Target, the molybdopterin synthase sulfur carrier subunit of Cyberlindnera fabianii: MVSVRYYGPSADFTTKTEEKLTSIKTISALVQHFETEYSVNFADYVRNNCGICVNLEYIDLNEDSEMTLSEEDEVAIIPPVSSG

Starting minibinder: NNLMSKAAQKSPYRFFKEHLDTYRAFMATPDKASPAIRQYKIQIVELLIRWLRKNGVDTSEVERLVERGRYNRAFELAMRLIEEQ

Predicted complex (target, then binder):
Amino acid sequence: MVSVRYYGPSADFTTKTEEKLTSIKTISALVQHFETEYSVNFADYVRNNCGICVNLEYIDLNEDSEMTLSEEDEVAIIPPVSSG
Amino acid sequence: NNLMSKAAQKSPYRFFKEHLDTYRAFMATPDKASPAIRQYKIQIVELLIRWLRKNGVDTSEVERLVERGRYNRAFELAMRLIEEQ
């Protein structure tokens, strides 16, 4: 399974801090899962505002959307912060 | 010059560096009455600690700062240690 950890306010969209997923094979499939299971707003938030790390390595969605996710991969969704 | 090392370019450091003023301001906010703010500060520093450990860097001082609730200091030290890789 791929595990996803939702940092800070990203957990407000999912109501959970961690999720384990089967059958998610790419970063683009993961983002589609966010759209399908939560909302288009959350998927856009992740695409446009969040940092994504896979196994502690930063991912650039514009370059790595078809990056393959393996069993036991860990994904971190890291939202921006505001001073308010 | 603030050139990012090759290892740091692949780390969570890159994201925090690109938004550094915002993350510094966040880490400096009061968190005494907000468990949610404290937890996110801890999550950020722990992500950096995990990267440092994976790369063989001693994290004892960063961890000590977290234990003492010095999250801003822990964040800055962790960022500097990654930058030095």

All structures and binding changes described here are computational predictions, not experimental observations.

## Mutant 1

Is there any binding penalty from the binder replacement K54G?

Prediction: Yes, a penalty. In helix 4, K54 hydrogen-bonds to the backbone of target N55 and rests against target L56. Glycine has no side chain for either job and may also loosen the helix. The mutant has no reliable modelled pose, and the starting design remains the running best.

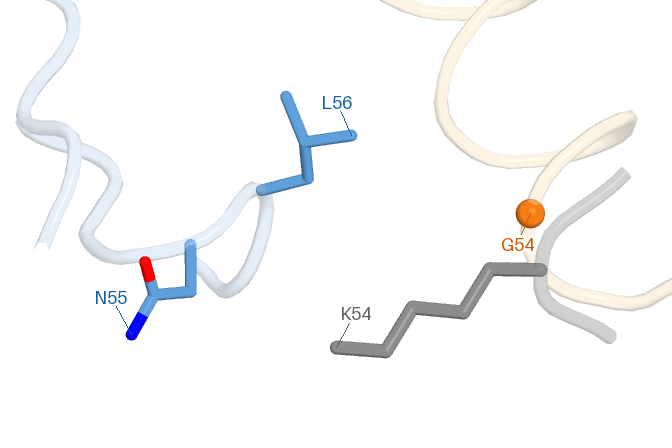
K54G beside target N55 and L56, with the old side chain in gray, the new residue in orange and target residues in blue. Each close-up shows one of several predicted models, with close polar atoms joined by dashes; the discussion ignores those that don't recur across predictions.

## Mutant 2

If we introduce Q43M/W51M, should we expect the binder to improve?

Prediction: No, expect a large decline. In helix 4, Q43 lies against target Y7 and hydrogen-bonds to the target's G8 backbone, while W51 grazes target L56. The mutant cannot be placed confidently. Losing the hydrogen bond is a plausible cause, but this pair does not separate the two replacements.

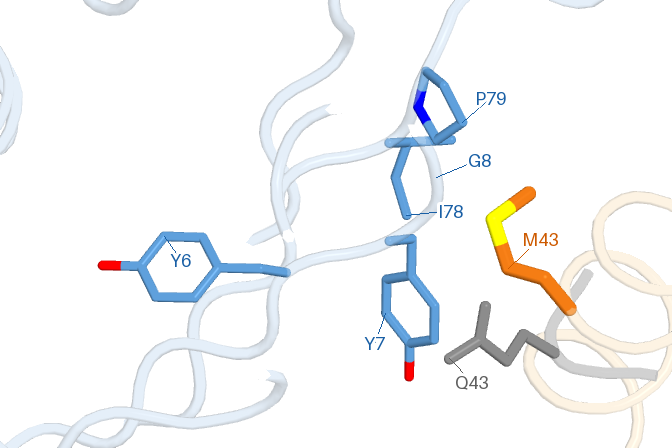
Q43M with target Y7, G8 and I78.

## Mutant 3

Where does F15Y/R50E stand relative to the running best?

Prediction: Ahead of it, and both replacements carry forward. In helix 2, Y15 keeps the phenylalanine's contacts with target G51, Y58 and I78, adds C50, and hydrogen-bonds to the I78 backbone. Binder position 50 stays against target L56 but trades a salt bridge with target E74 for one with R5, leaving its negative charge near E74. Either replacement, or both, could supply the gain.

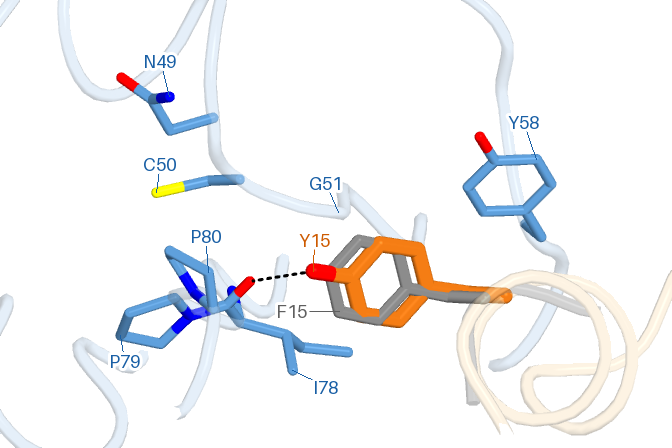
F15Y among target C50, G51, Y58 and I78.

## Mutant 4

Does Q43M alone leave binding unchanged?

Prediction: No, binding goes down sharply, and no dependable pose emerges. Methionine is about as long as glutamine and could presumably still lean on target Y7, but it lacks the amide that bonds to the target's G8 backbone. That polar link therefore seems important.

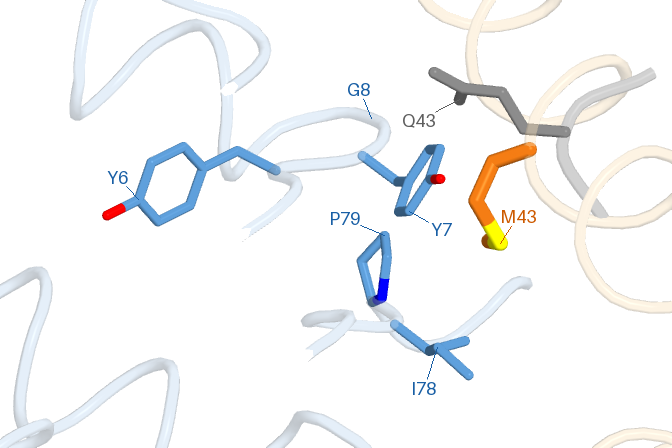
Q43M near target Y6, Y7 and G8.

## Mutant 5

Is K10H a stronger or weaker binder than the running best?

Prediction: Weaker. Both residues at this helix 1 position contact target E57, but the backbone-to-backbone hydrogen bond with target Y58 disappears with histidine. The shorter, bulkier side chain may shift the binder's main chain out of alignment.

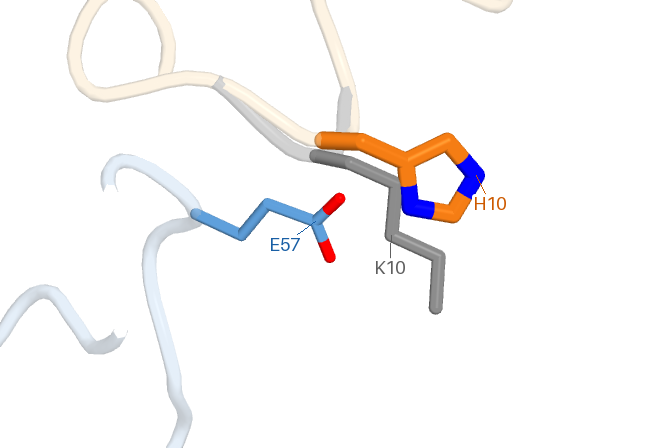
K10H next to target E57.

## Mutant 6

Does Y23R/E50I compromise binding relative to the running best?

Prediction: Yes, severely. Y23, in helix 3, hydrogen-bonds to the backbone of target P79 and touches V81, while binder E50 pairs with target R5. Arginine gives up the aromatic ring and isoleucine cannot form a salt bridge. Either loss might matter, and the new contacts are uncertain.

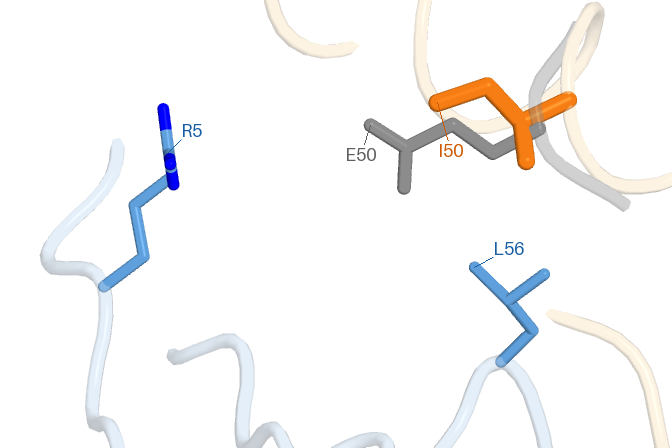
E50I with target R5 and L56.

## Mutant 7

Does E18R/L47F carry a binding penalty?

Prediction: Yes, it does. E18 in helix 2 only brushes target Y58, whereas L47 in helix 4 nestles against target Y7 and I78. A phenyl ring may crowd that spot, but there is no trustworthy pose to show it, and the charge reversal could also contribute.

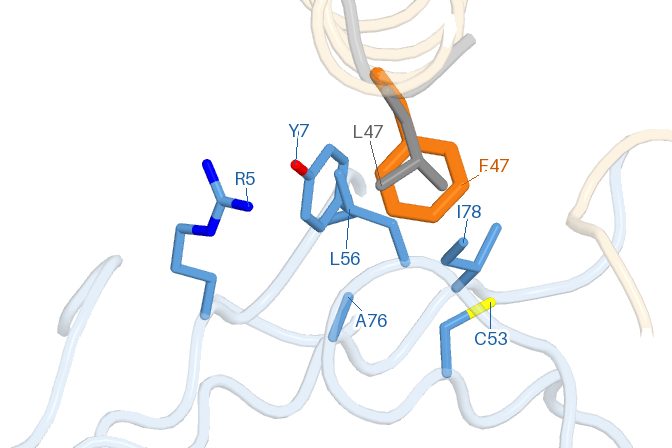
L47F amid target Y7, C53, L56 and I78.

## Mutant 8

Should we expect S11L/A25L to improve the binder?

Prediction: No, expect a steep decline. Loop residue S11 skims target L56 and Y58, and A25 in helix 3 meets target S83. Both small residues become leucines, which may need more room than is available, although the mutant's placement is too uncertain to confirm a clash.

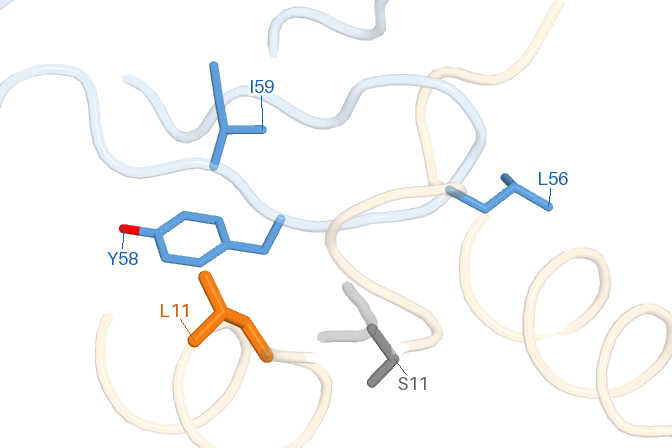
S11L laid onto the earlier design's pose, near target L56, Y58 and I59.

## Mutant 9

Where does P12E place relative to the running best?

Prediction: Far behind it, with no convincing pose. P12, in helix 2, sits on target C53 and L56. A compact, nonpolar ring suits this hydrophobic patch, where burying a charged glutamate would probably be costly.

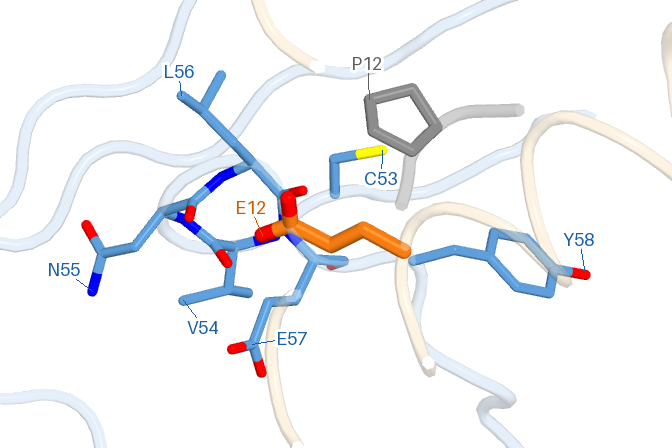
P12E laid onto the earlier design's pose, by target C53, L56 and Y58.

## Mutant 10

Is binding unchanged by F16M/Q43D?

Prediction: No, it drops greatly, and the binding geometry is unresolved. F16 in helix 2 presses its ring against target I78, a contact that flexible methionine may fill less well. Aspartate is shorter than the binder's Q43 and may not reach the target's G8 backbone. The two effects cannot be told apart.

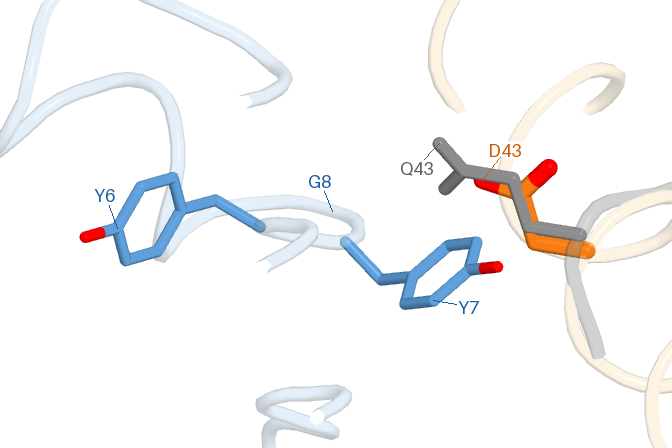
Q43D alongside target Y6, Y7 and G8.

## Mutant 11

Does L20E make a stronger or weaker binder than the running best?

Prediction: Much stronger, and it becomes the running best. Neither leucine nor glutamate at this helix 3 position keeps a steady contact with the target, so direct contacts do not explain the gain.

Elsewhere, binder R14 gains a salt bridge with target D60, and binder Y15 gains a hydrogen bond to the target's N49 backbone and contact with P79. Meanwhile, binder P12 leaves target L56, binder T22 leaves target V81, and binder Y23 loses its bond to target P79. The replacement may act indirectly, by changing how the helices settle.

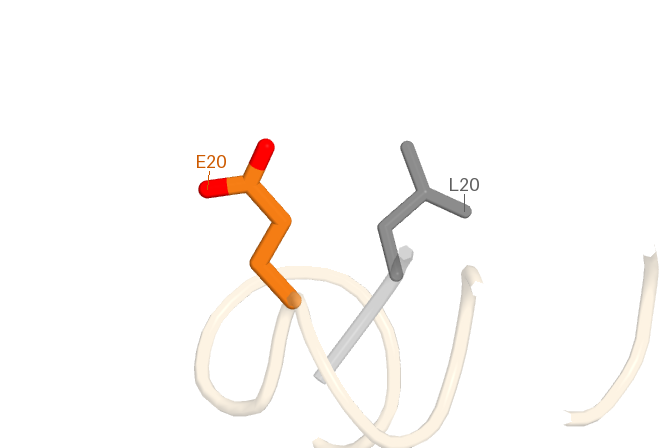
L20E with the old binder laid onto the new pose and no target residue close enough to draw.

## Mutant 12

Is binding compromised by A25L/Q43W/L47F/E50T?

Prediction: Yes, heavily, and no clear pose is found. Helix 4 loses the side chains that bond to target G8 and R5, and takes on two bulky rings where it faced target Y7. Binder A25 had only grazed target V81. Lost polar links and crowding are both plausible, with no single replacement to blame.

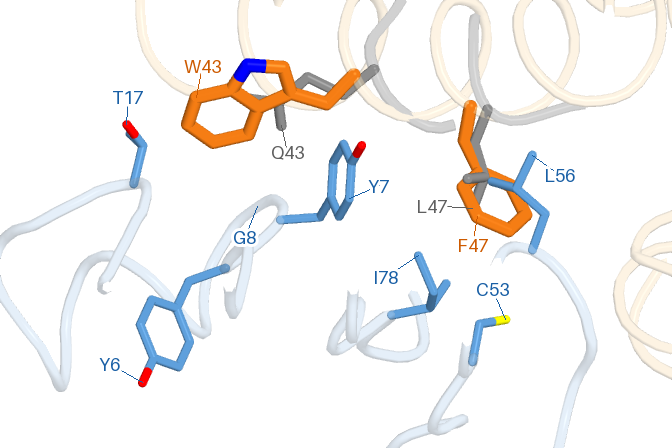
L47F and Q43W with target Y7, G8, L56 and I78.

## Mutant 13

Any binding penalty from E50D?

Prediction: Yes, a large one. Aspartate keeps the charge and the contact with target L56 but loses the salt bridge to target R5, probably because it is one carbon shorter. The bridge from binder R14 to target D60 also goes. Gains elsewhere, including the bond from binder Y23 to target P79, apparently fail to compensate.

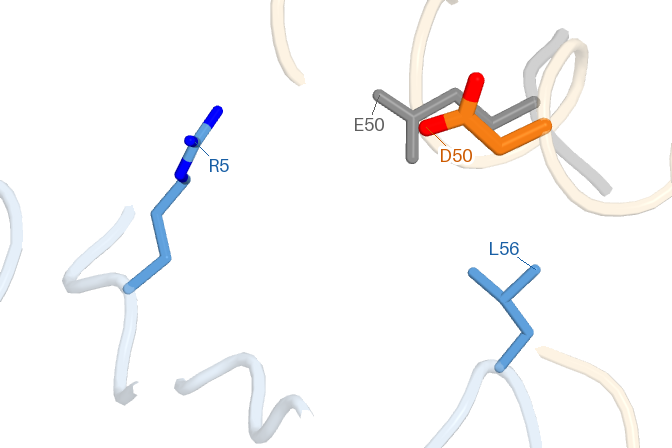
E50D beside target R5 and L56.

## Mutant 14

If we introduce F16P, is an improvement likely?

Prediction: No, expect a major decline. Proline removes the aromatic ring that covers target I78 and, lacking a backbone NH, tends to disrupt helices. It may distort helix 2 and displace neighboring Y15, though the mutant's pose is too doubtful to tell.

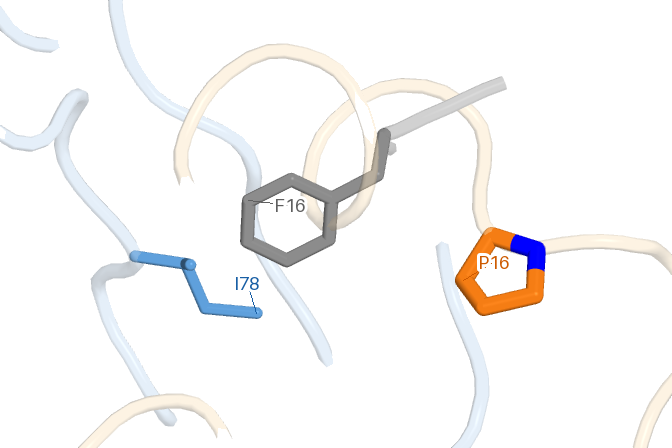
F16P laid onto the earlier design's pose, with target I78.

## Mutant 15

How does A25Q/Q43E/E50R/L65Y stand against the running best?

Prediction: Ahead, and all four replacements carry forward. Binder E43 preserves the contact with target Y7 and the bond to the G8 backbone, suggesting that a hydrogen-bond acceptor of glutamine's reach is what counts. Binder R50 stays on target L56 and pairs with E74 again instead of R5, while binder K54 gains contact with L56. Binder Q25 only skims target V81, and Y65 in helix 5 has no lasting target contact. No replacement can be credited alone.

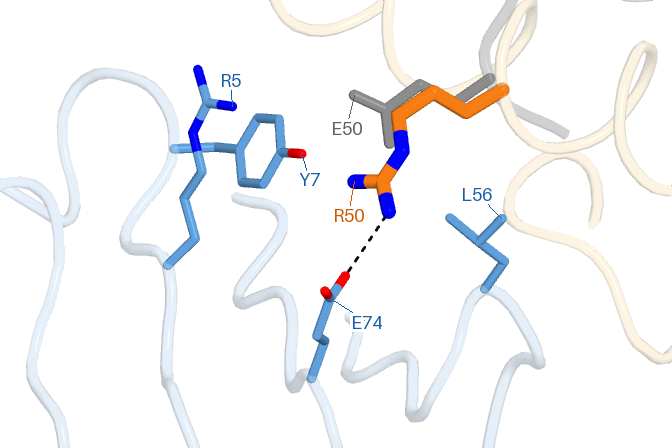
E50R among target R5, Y7, L56 and E74.

## Mutant 16

Does S11I/Y15L/I37L/R50E leave binding as it is?

Prediction: No, it falls a long way, without a credible pose. Leucine cannot reproduce binder Y15's hydrogen bond to target N49 and probably covers less surface. Binder S11 and I37 touch the target only lightly, and R50E gives up the bridge to target E74. Since glutamate served at position 50 earlier, Y15L is a reasonable suspect, but it is not isolated.

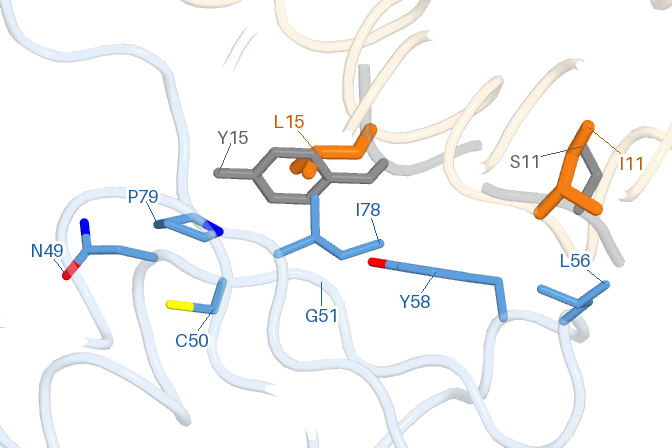
Y15L and S11I near target N49, L56, Y58 and I78.

## Mutant 17

Is Y15F stronger or weaker than the running best?

Prediction: Much weaker. The ring still lies against target C50, G51, Y58, I78 and P79, but both the contact with N49 and the hydrogen bond to its backbone vanish. Only the hydroxyl is removed, so it appears to be a major contributor, one that new contacts from binder Y23 and Y40 do not offset.

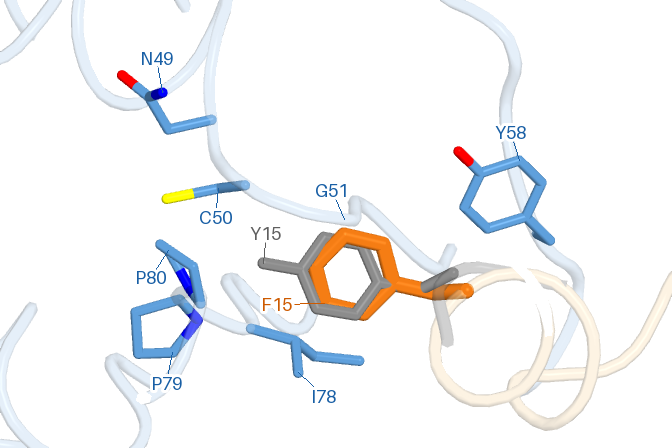
Y15F with target N49, G51, Y58, I78 and P79.

## Mutant 18

Does R14Q compromise binding?

Prediction: Yes, greatly. R14 in helix 2 lies along target Y58 and forms a salt bridge with D60, whereas the shorter, neutral glutamine holds no steady contact. Binder Y15 also loses target N49, and binder P12 loses target C53, suggesting that the arginine helps seat the whole helix.

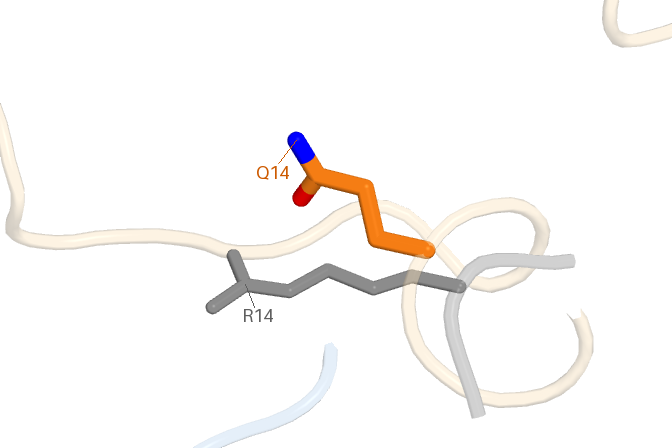
R14Q with the old binder laid onto the new pose and no target residue within drawing distance.

## Mutant 19

Is there a binding penalty for S11N/Y15L/E43I/W51F?

Prediction: Yes, a heavy one, and the complex cannot be modelled with confidence. Nonpolar residues take over binder positions 15 and 43, removing the groups that bond to the target backbone at N49 and G8. That double loss could explain the result, though binder W51 rests on target L56 and binder S11 brushes it, so their replacements may also count.

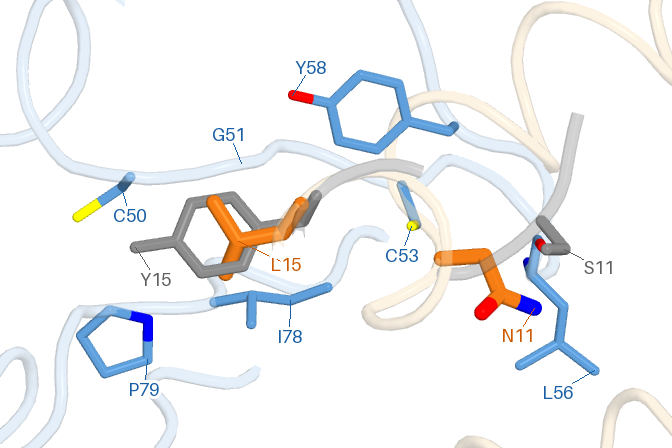
Y15L and S11N laid onto the earlier design's pose, near target G51, L56, Y58 and I78.

## What the target favors

The overall best is mutant 15, predicted to bind far better than the start and with a confidently modelled interface. It carries F15Y/L20E/A25Q/Q43E/L65Y, with position 50 back at arginine.

Final sequence: NNLMSKAAQKSPYRYFKEHEDTYRQFMATPDKASPAIRQYKIEIVELLIRWLRKNGVDTSEVERYVERGRYNRAFELAMRLIEEQ

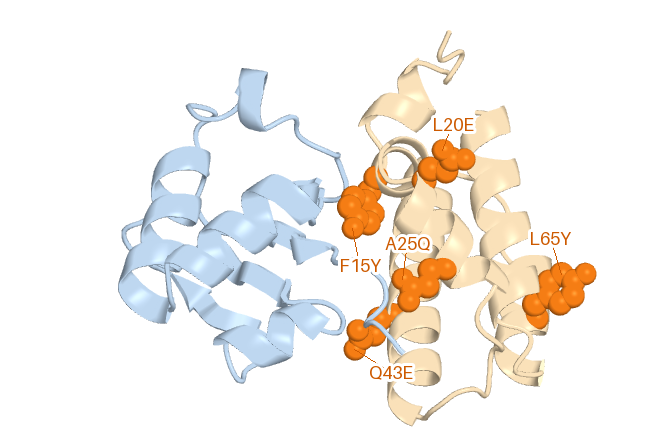
The whole final complex, with the target in pale blue, the binder in pale orange and side chains that differ from the start as orange spheres.

The predictions favor an interface carried by binder helices 2 and 4, combining hydrophobic packing with hydrogen bonds to the target's backbone. In helix 2, they favor compact P12 on target C53, positively charged R14 at target D60, and aromatic F16 on target I78. Position 15 does best as tyrosine, whose ring packs broadly while its hydroxyl reaches target N49. Away from the interface, glutamate is preferred to leucine at binder position 20.

In helix 4, they favor glutamine or glutamate at 43 for target G8, leucine at 47 for target Y7 and I78, and lysine at 54 for target N55 and L56. Position 50 suits a long charged side chain, either arginine reaching target E74 or glutamate reaching target R5. Binder Y40 covers target G8, P9 and P79 to V81, though no mutant tests it, and binder K10 retains a backbone bond to target Y58 that histidine loses.

The predictions disfavor removing or shortening the polar anchors, putting glutamate at binder position 12, and placing proline at 16 or glycine at 54. Added bulk at 11 or 47 also looks unfavorable, although that evidence comes only from combined replacements.